The target was a DNA-binding protein from Gordonia.

Target sequence: MNPIIIDTDSGDELWVASACADHAGVNLREWNAHVSRGRAPAPVARIGHLQLWVAHEVHSWTLERRLTGTNPLRVIRLADDRVGQV

Starting minibinder sequence: QTLLERIFGSRESDAEIYAIALLAWMLMKYGGASPEEVDLDEILRNITVESVSPGVVVFTHRGHLTRFTDVPPSKEALRRELEEFLRRRAQ

Co-folded model of the target and the binder:
């Protein structure tokens, strides 16, 4: 059984922590660490101790992390290796 | 008395039984709860079931309105899924 969880007001799909971790390509411990440090999207709902996240927010967060890991200006400065220019 | 006997033998409405079975399953599947750790009275205190139809449950939990889809289409089908889930965990 793999039910789909929907926030009725927004129509957004909601994910449990393991689904968030799988999407982001990290293990559950890493996901929980990002959450505890305030570096992941905030959960929007809770069932008992289970937190729920908006799937598209987790997706956007994942993409943003991948894109910010490739900084063209930083790469250009490192590859440039011209101390004293600019 | 087993967790399933407590859920499906309870005096609650069919709609409430459906919702608590789904929430109990989520707590065990994703929360790491054993069957003995599932607090059915706590679940019932915090839900209001808004509707049940084949494959769909809508309820409010602590003021948050959620819809579960792709759920088993009947109470009997849901019970079978839970029995299989618990049997596999016991192995």
């Amino acid at each position: 059984m793999n039910p789909i969880i929907i926030d009725t007001d927004s129509g957004d799909e909601l994910w449990v922590a393991s689904a968030c971790a799988d999407h982001a390509g990290v293990n559950l411990r890493e996901w929980n660490a990002h959450v505890s440090r305030g570096r992941a999207p905030a959960p929007v709902a809770r069932i008992g101790h289970l937190q729920l996240w908006v799937a598209h927010e987790v997706h956007s967060w994942t993409l943003e992390r991948r894109l910010t890991g490739t900084n063209p200006l930083r790469v250009i400065r490192l590859a440039d290796d011209r101390v004293g220019q600019v | 008395q087993t967790l399933l006997e407590r859920i499906f033998g309870s005096r609650e409405s069919d709609a409430e039984i459906y919702a608590i079975a789904l929430l109990a399953w989520m707590l065990m599947k994703y929360g790491g709860a054993s069957p003995e750790e599932v607090d059915l009275d706590e679940i019932l205190r915090n839900i209001t079931v808004e509707s049940v139809s084949p494959g769909v449950v809508v309820f409010t939990h602590r003021g948050h309105l959620t819809r579960f889809t792709d759920v088993p289409p009947s109470k009997e089908a849901l019970r079978r899924e839970l029995e299989e889930f618990l049997r596999r965990r016991a192995q």

All structures and binding outcomes described here were predicted by computation, and none was measured.

Modeling suggested that, upon p.Leu23Ser, p.Trp25Phe and p.Leu27Phe in its second helix, the binder retained its affinity for the target. Ser23 gave up the leucine's contact with target Ile47, and Phe25 kept target Met1 but no longer reached Pro3. Phe27 spread from target Leu50 onto Ile47 and Val86. The binder also shifted as a whole, so losses and gains may have balanced. The starting design remained the parent sequence.

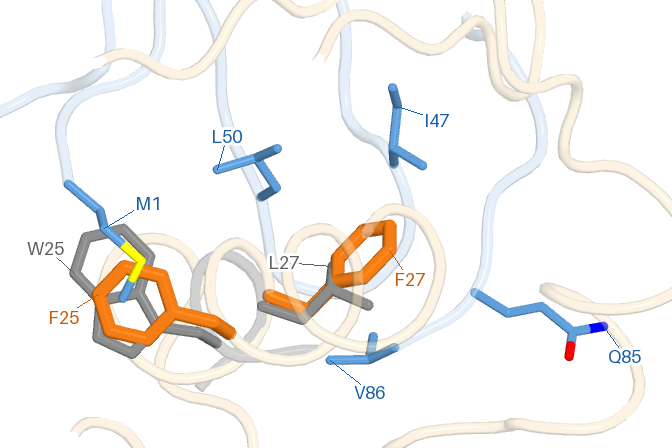
Binder p.Leu27Phe and p.Trp25Phe near target Met1, Ile47, Leu50 and Val86, with the old binder laid onto the new pose, old side chains gray, new ones orange and target residues blue. Only one of the repeated predictions is pictured each time, with dashes for its possible hydrogen bonds; the text counts only contacts that most of the models share.

Owing to p.Met26Tyr and p.Asp70Val, the complex was predicted to weaken sharply. Helical Met26 had rested against target Ile5, Ile47 and Leu50, whereas Tyr26 left Ile47 and added Pro3 and Val16. In a loop, Val70 lost the aspartate's contact with target Ile4. Hydrogen bonds from binder His61 and Leu65 to target Arg46 and Thr8 also disappeared. The rigid ring may have disturbed the fit, but neither substitution was tried alone, and both were dropped.

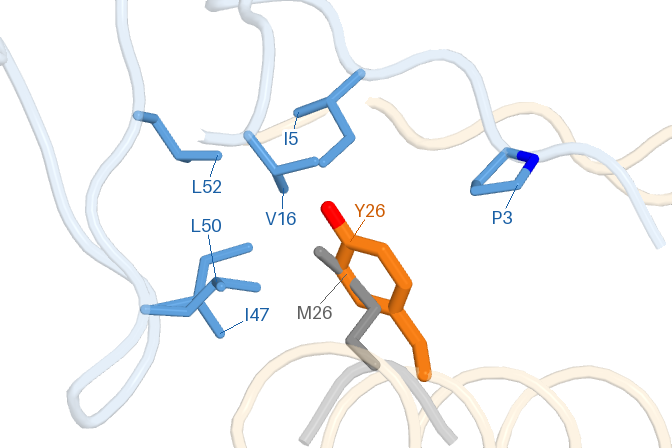
Binder p.Met26Tyr among target Pro3, Ile5, Val16, Ile47 and Leu50.

The p.Met26Glu candidate, set against the parent sequence, was predicted to be an equivalent binder. Glu26 kept only Leu50 of the methionine's target partners. A charge is usually costly on a hydrophobic surface, but the binder repositioned, bringing its Leu22 to target Met1 and its Gly63 into backbone pairing with target Thr8. That adjustment may have compensated. The parent sequence was kept.

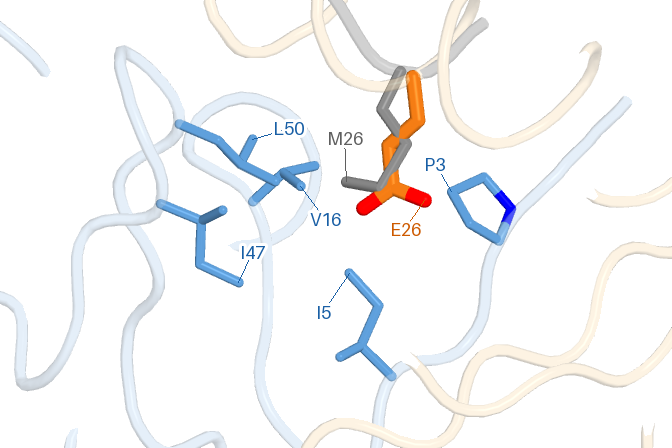
Binder p.Met26Glu near target Ile5, Ile47 and Leu50.

Modeling suggested that, upon p.Met26Ile, p.His64Asp and p.Thr69Asp, the binder lost much of its affinity. No reliable arrangement of the complex emerged, so the new contacts were unknown. In the parent's third strand, His64 had touched target Ala45, and Thr69 had paired through its backbone with target Ile4. Aspartate is a poor strand former and may have undermined this edge, although the isoleucine replacing Met26 could also have contributed. The candidate was discarded.

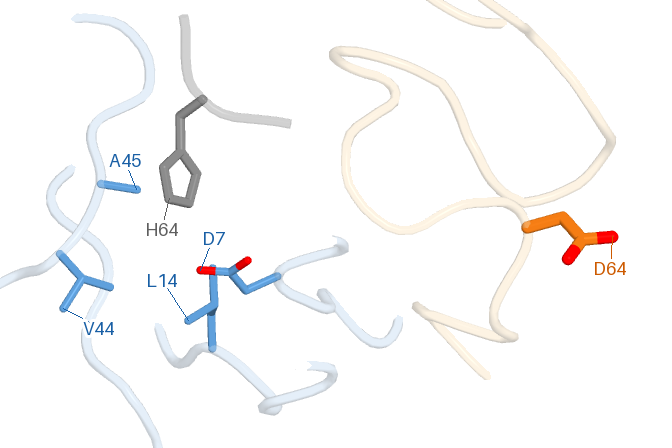
Binder p.His64Asp, laid onto the earlier design's pose, near target Asp7, Leu14, Val44 and Ala45.

Owing to p.Leu22Trp, the complex was expected to weaken greatly. Leu22, in the second helix, had only grazed target Met1, and with tryptophan there the binder could not be placed with confidence. So light a contact did not explain the loss. Perhaps the bulky indole crowded the interface or the binder's own fold. Leucine stayed.

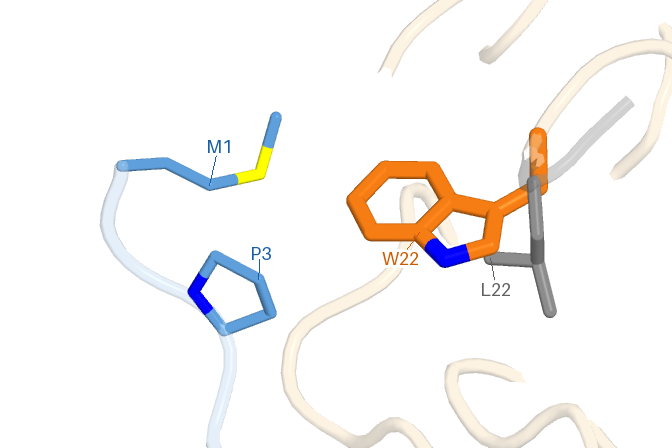
Binder p.Leu22Trp near target Met1 and Pro3.

The p.Arg67Lys candidate was modeled as binding about as well as the parent sequence. Lys67, in the third strand, preserved the backbone hydrogen bonding with target Ile6 and also leaned against that residue, while binder His61 lost its bond to target Arg46. Strand pairing uses main-chain atoms, which probably explains why a similar side chain changed little. The substitution was not adopted.

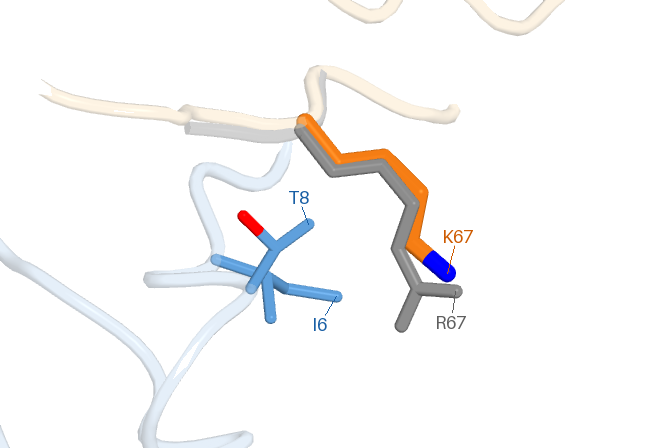
Binder p.Arg67Lys beside target Ile6 and Thr8.

Modeling suggested that, with p.His64Thr and p.Leu65Met in the third strand, the binder held its affinity. Thr64 exchanged the histidine's contact with target Ala45 for a hydrogen bond to the Arg46 backbone, and Met65 stayed against target Thr8. Binder His61 let go of Arg46 and Ile47, while binder Thr66 picked up Ile5 and Ile47. The interactions seemed merely redistributed, and the parent sequence stood.

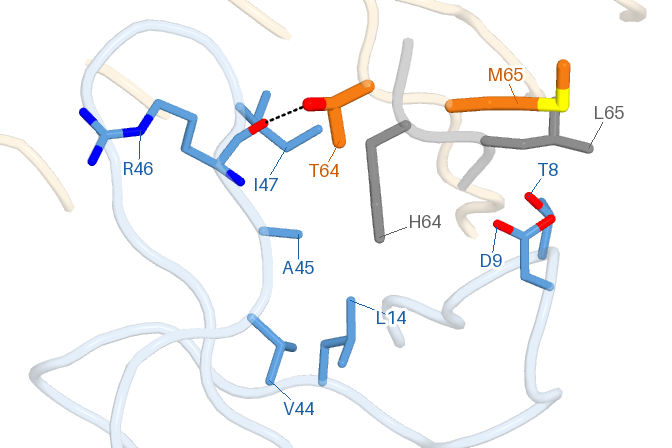
Binder p.Leu65Met and p.His64Thr near target Thr8, Ala45, Arg46 and Ile47.

Owing to p.Thr60Arg, the complex was predicted to strengthen. Neither residue at this position in the second strand made lasting contact with the target, and the only change elsewhere was that binder Met26 slipped off target Ile5. The contacts therefore offered no explanation for the gain. This candidate became the parent sequence.

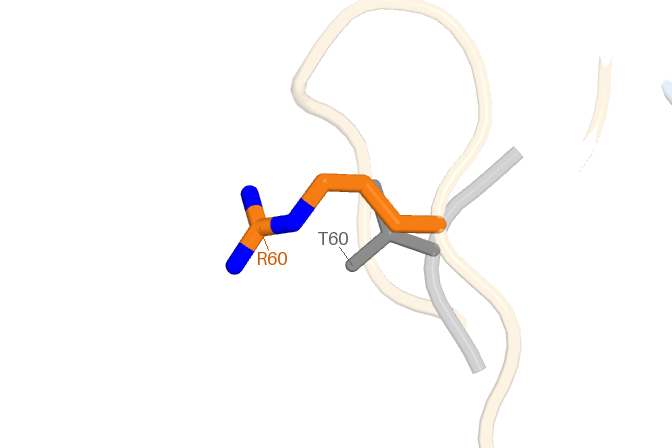
Binder p.Thr60Arg, with no target residue close enough to be drawn.

The candidate carrying p.Trp25Phe and p.His64Phe, set against this new parent, was a stronger binder in the prediction. Phe25 again held target Met1 without Pro3. Where His64 had touched only target Ala45, Phe64 nestled among Ile5, Leu14, Ala45, Ile47 and Leu52. The binder shifted, its Met26 meeting target Pro3 and Ile5 and its Leu65 leaving Thr8. Burying a nonpolar ring in that hydrophobic pocket was the likeliest source of the gain, though the substitutions were not separated. Both were carried forward.

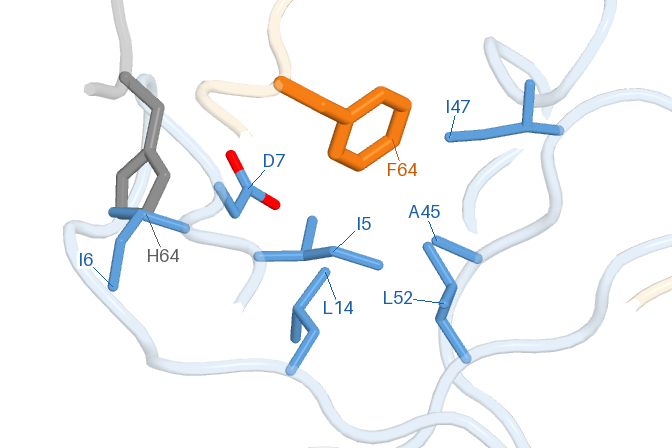
Binder p.His64Phe among target Ile5, Leu14, Ala45, Ile47 and Leu52, with the old binder laid onto the new pose.

Modeling suggested that, upon p.Phe64Trp, the binder suffered a large loss of affinity. Trp64 kept most of the phenylalanine's partners but lost target Leu52 and reached Asp7 and Val83 instead. Binder Leu27 also came away from target Leu50. The larger ring apparently could not seat itself in the same way, a reminder that touching more residues need not mean a better fit. Phe64 was retained.

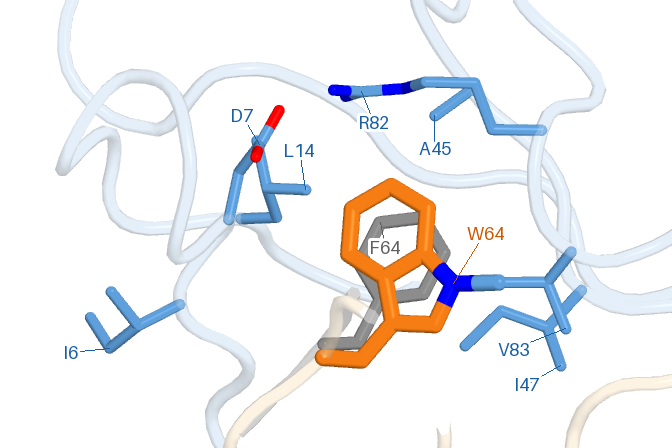
Binder p.Phe64Trp near target Asp7, Leu14, Ala45, Ile47 and Val83.

Owing to p.Ala33Glu, p.Val38Ile and p.Thr66Ile, the modeled complex strengthened. Ala33, in a loop, had not engaged the target, but Glu33 lay against target His49 and hydrogen-bonded to its backbone. Loop position 38 remained outside the interface. In the third strand, Ile66 met target Ile5 as the threonine had, now with a wholly nonpolar side chain. The new bond and the better hydrophobic match could each have helped, and all three substitutions entered the parent sequence.

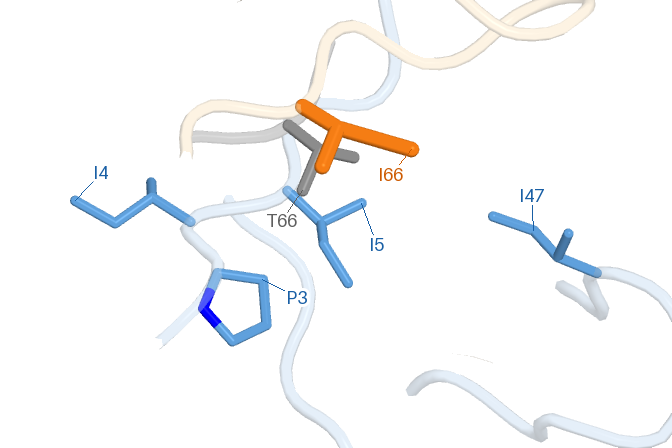
Binder p.Thr66Ile near target Pro3, Ile4, Ile5 and Ile47.

The p.Glu33Leu candidate, compared with the parent sequence, was predicted to be a weaker binder. Leu33 still touched target His49 but had no polar group with which to bond to its backbone. Because this substitution came alone, it suggested that the glutamate's hydrogen bond mattered and that nonpolar contact could not replace it. Glu33 was kept.

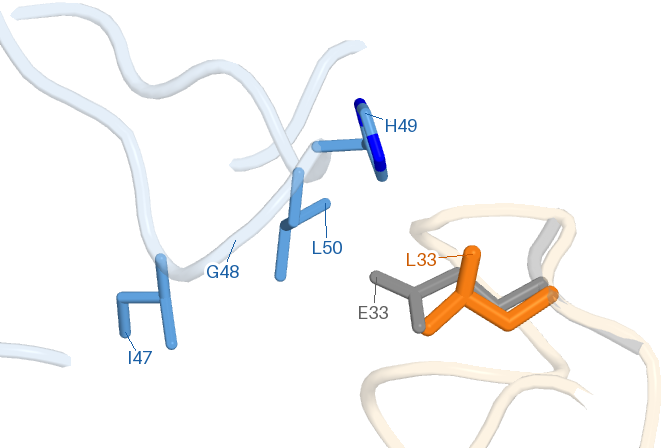
Binder p.Glu33Leu near target Ile47, Gly48, His49 and Leu50.

Modeling suggested that, upon p.Met26Leu and p.Glu81Asp, the binder retained its affinity. Leu26 covered the same target residues as the methionine, namely Pro3, Ile5 and Leu50, as might be expected of a similarly sized hydrophobic residue. In the fourth helix, Glu81 had by then only brushed target Met1, so the shorter aspartate had little to lose by falling away. Neither substitution was taken up.

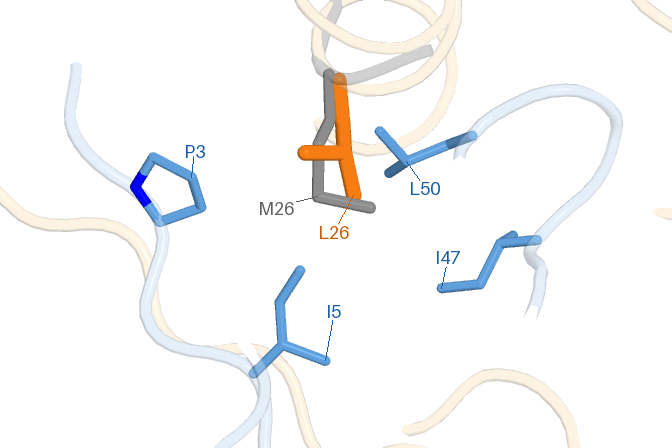
Binder p.Met26Leu among target Pro3, Ile5, Ile47 and Leu50.

With p.Val71Ile, the complex was predicted to stay as stable as before. The longer loop residue turned a glancing contact with target Met1 into a firmer one, but binder Leu22 lost its own contact with that methionine. One hydrophobic partner seemed simply to replace another, and the parent sequence was unchanged.

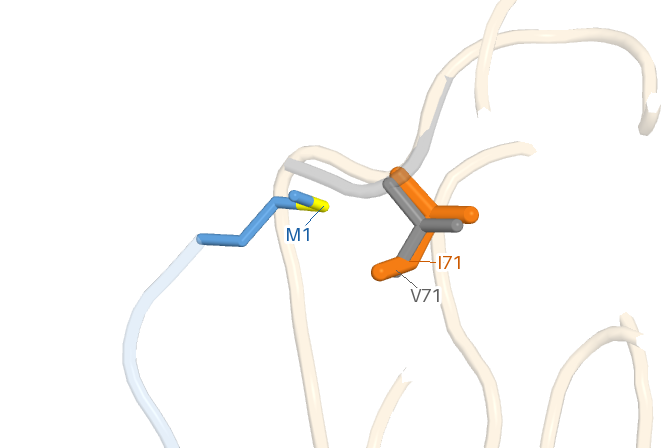
Binder p.Val71Ile beside target Met1.

The p.Arg60Thr candidate, set against the parent sequence, was an equivalent binder by prediction. Arg60 had been in marginal contact with target Thr8, and the restored threonine stayed clear of the target. This reversal suggested that the earlier benefit of arginine either depended on the older interface or had been less secure than it looked. Arg60 nevertheless remained.

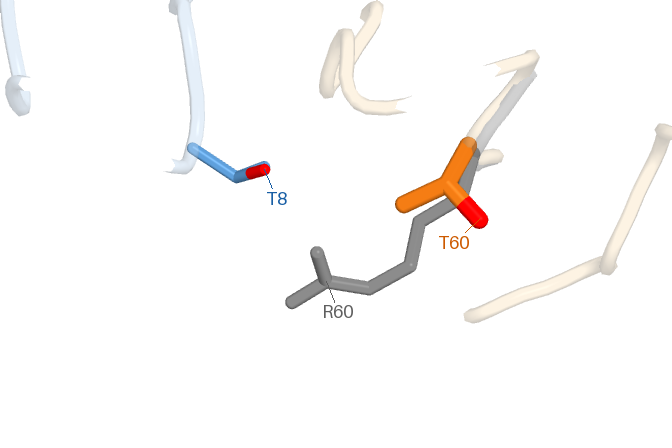
Binder p.Arg60Thr near target Thr8.

Modeling suggested that p.Phe25Tyr, p.Leu65Met and p.Val71Ala together left the binder's affinity about the same. Tyr25 still lay against target Met1, and Ala71 skimmed it as the valine had. Met65 preserved the leucine's backbone pairing, which was by now with target Ile6. Binder Tyr30 and Asp70 gained hydrogen bonds to the target's N-terminal backbone, while binder Thr69 lost its pairing with target Asn2. These exchanges apparently evened out, and the candidate was set aside.

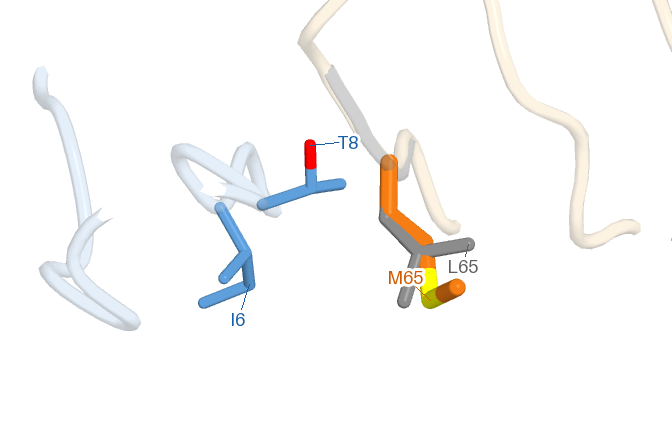
Binder p.Leu65Met beside target Ile6 and Thr8.

With p.Leu27Met, p.Tyr30Phe and p.Arg67Trp, the complex was expected to hold together much as before. Met27 kept target Ile47 but lost Leu50. Phe30, lacking a hydroxyl, gave up the hydrogen bond to target Asn2 while its ring stayed on Pro3 and Val16. Trp67 maintained backbone pairing with target Ile4 and added side-chain contact there, although binder Thr69 came unpaired from Asn2. The hydroxyl seemed dispensable, at least in this combination. The parent sequence was kept.

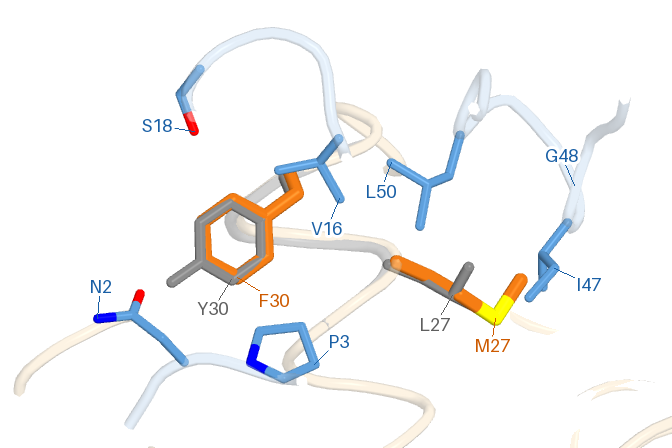
Binder p.Tyr30Phe and p.Leu27Met near target Asn2, Pro3, Val16, Ile47 and Leu50.

The p.Pro72Glu candidate was predicted to bind on a par with the parent sequence. Pro72, in a loop, had touched target Met1, whereas the glutamate made no persistent contact. With several other binder residues surrounding that methionine, the proline's share was probably small. The substitution was not carried forward.

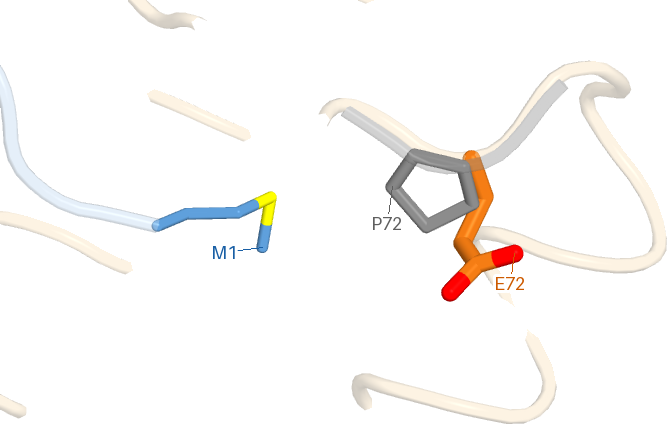
Binder p.Pro72Glu near target Met1.

The best design overall was thus the parent sequence carrying p.Trp25Phe, p.Ala33Glu, p.Val38Ile, p.Thr60Arg, p.His64Phe and p.Thr66Ile. It had a confidently modeled interface and was predicted to bind far better than the starting design.

Final sequence: QTLLERIFGSRESDAEIYAIALLAFMLMKYGGESPEEIDLDEILRNITVESVSPGVVVFRHRGFLIRFTDVPPSKEALRRELEEFLRRRAQ

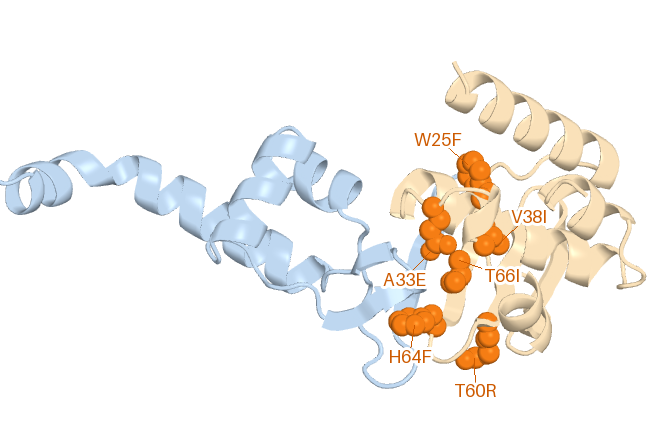
The whole final complex, with the target pale blue, the binder pale orange and the side chains that differ from the start as orange spheres.

Taken together, the predictions favored a binder that paired a strand with the target's N-terminal strand and covered the hydrophobic surface beside it. In the final design, binder Gly63, Leu65, Arg67 and Thr69 formed backbone hydrogen bonds with target Thr8, Ile6, Ile4 and Asn2, respectively, a register two residues away from the starting one. Positions 65 and 67 accepted other side chains, as suited their main-chain role. Position 64 was more demanding, with phenylalanine favored for the pocket of target Ile5, Leu14, Ala45, Ile47 and Leu52, next to the nonpolar Ile66 on target Ile5.

The favored design also laid hydrophobic or aromatic residues at helical positions 26, 27 and 30 across target Pro3, Ile5, Val16, Ile47 and Leu50, with some freedom in their identity. Binder Leu22, Phe25, Phe68, Pro72 and Leu78 surrounded target Met1, where modest changes were tolerated. At position 33, the predictions preferred glutamate, able to bond to the backbone of target His49, over leucine. They argued most clearly against tryptophan at positions 22 and 64. Tyrosine at 26 with valine at 70, and aspartates at 64 and 69 with isoleucine at 26, were also strongly disfavored, though only as combinations.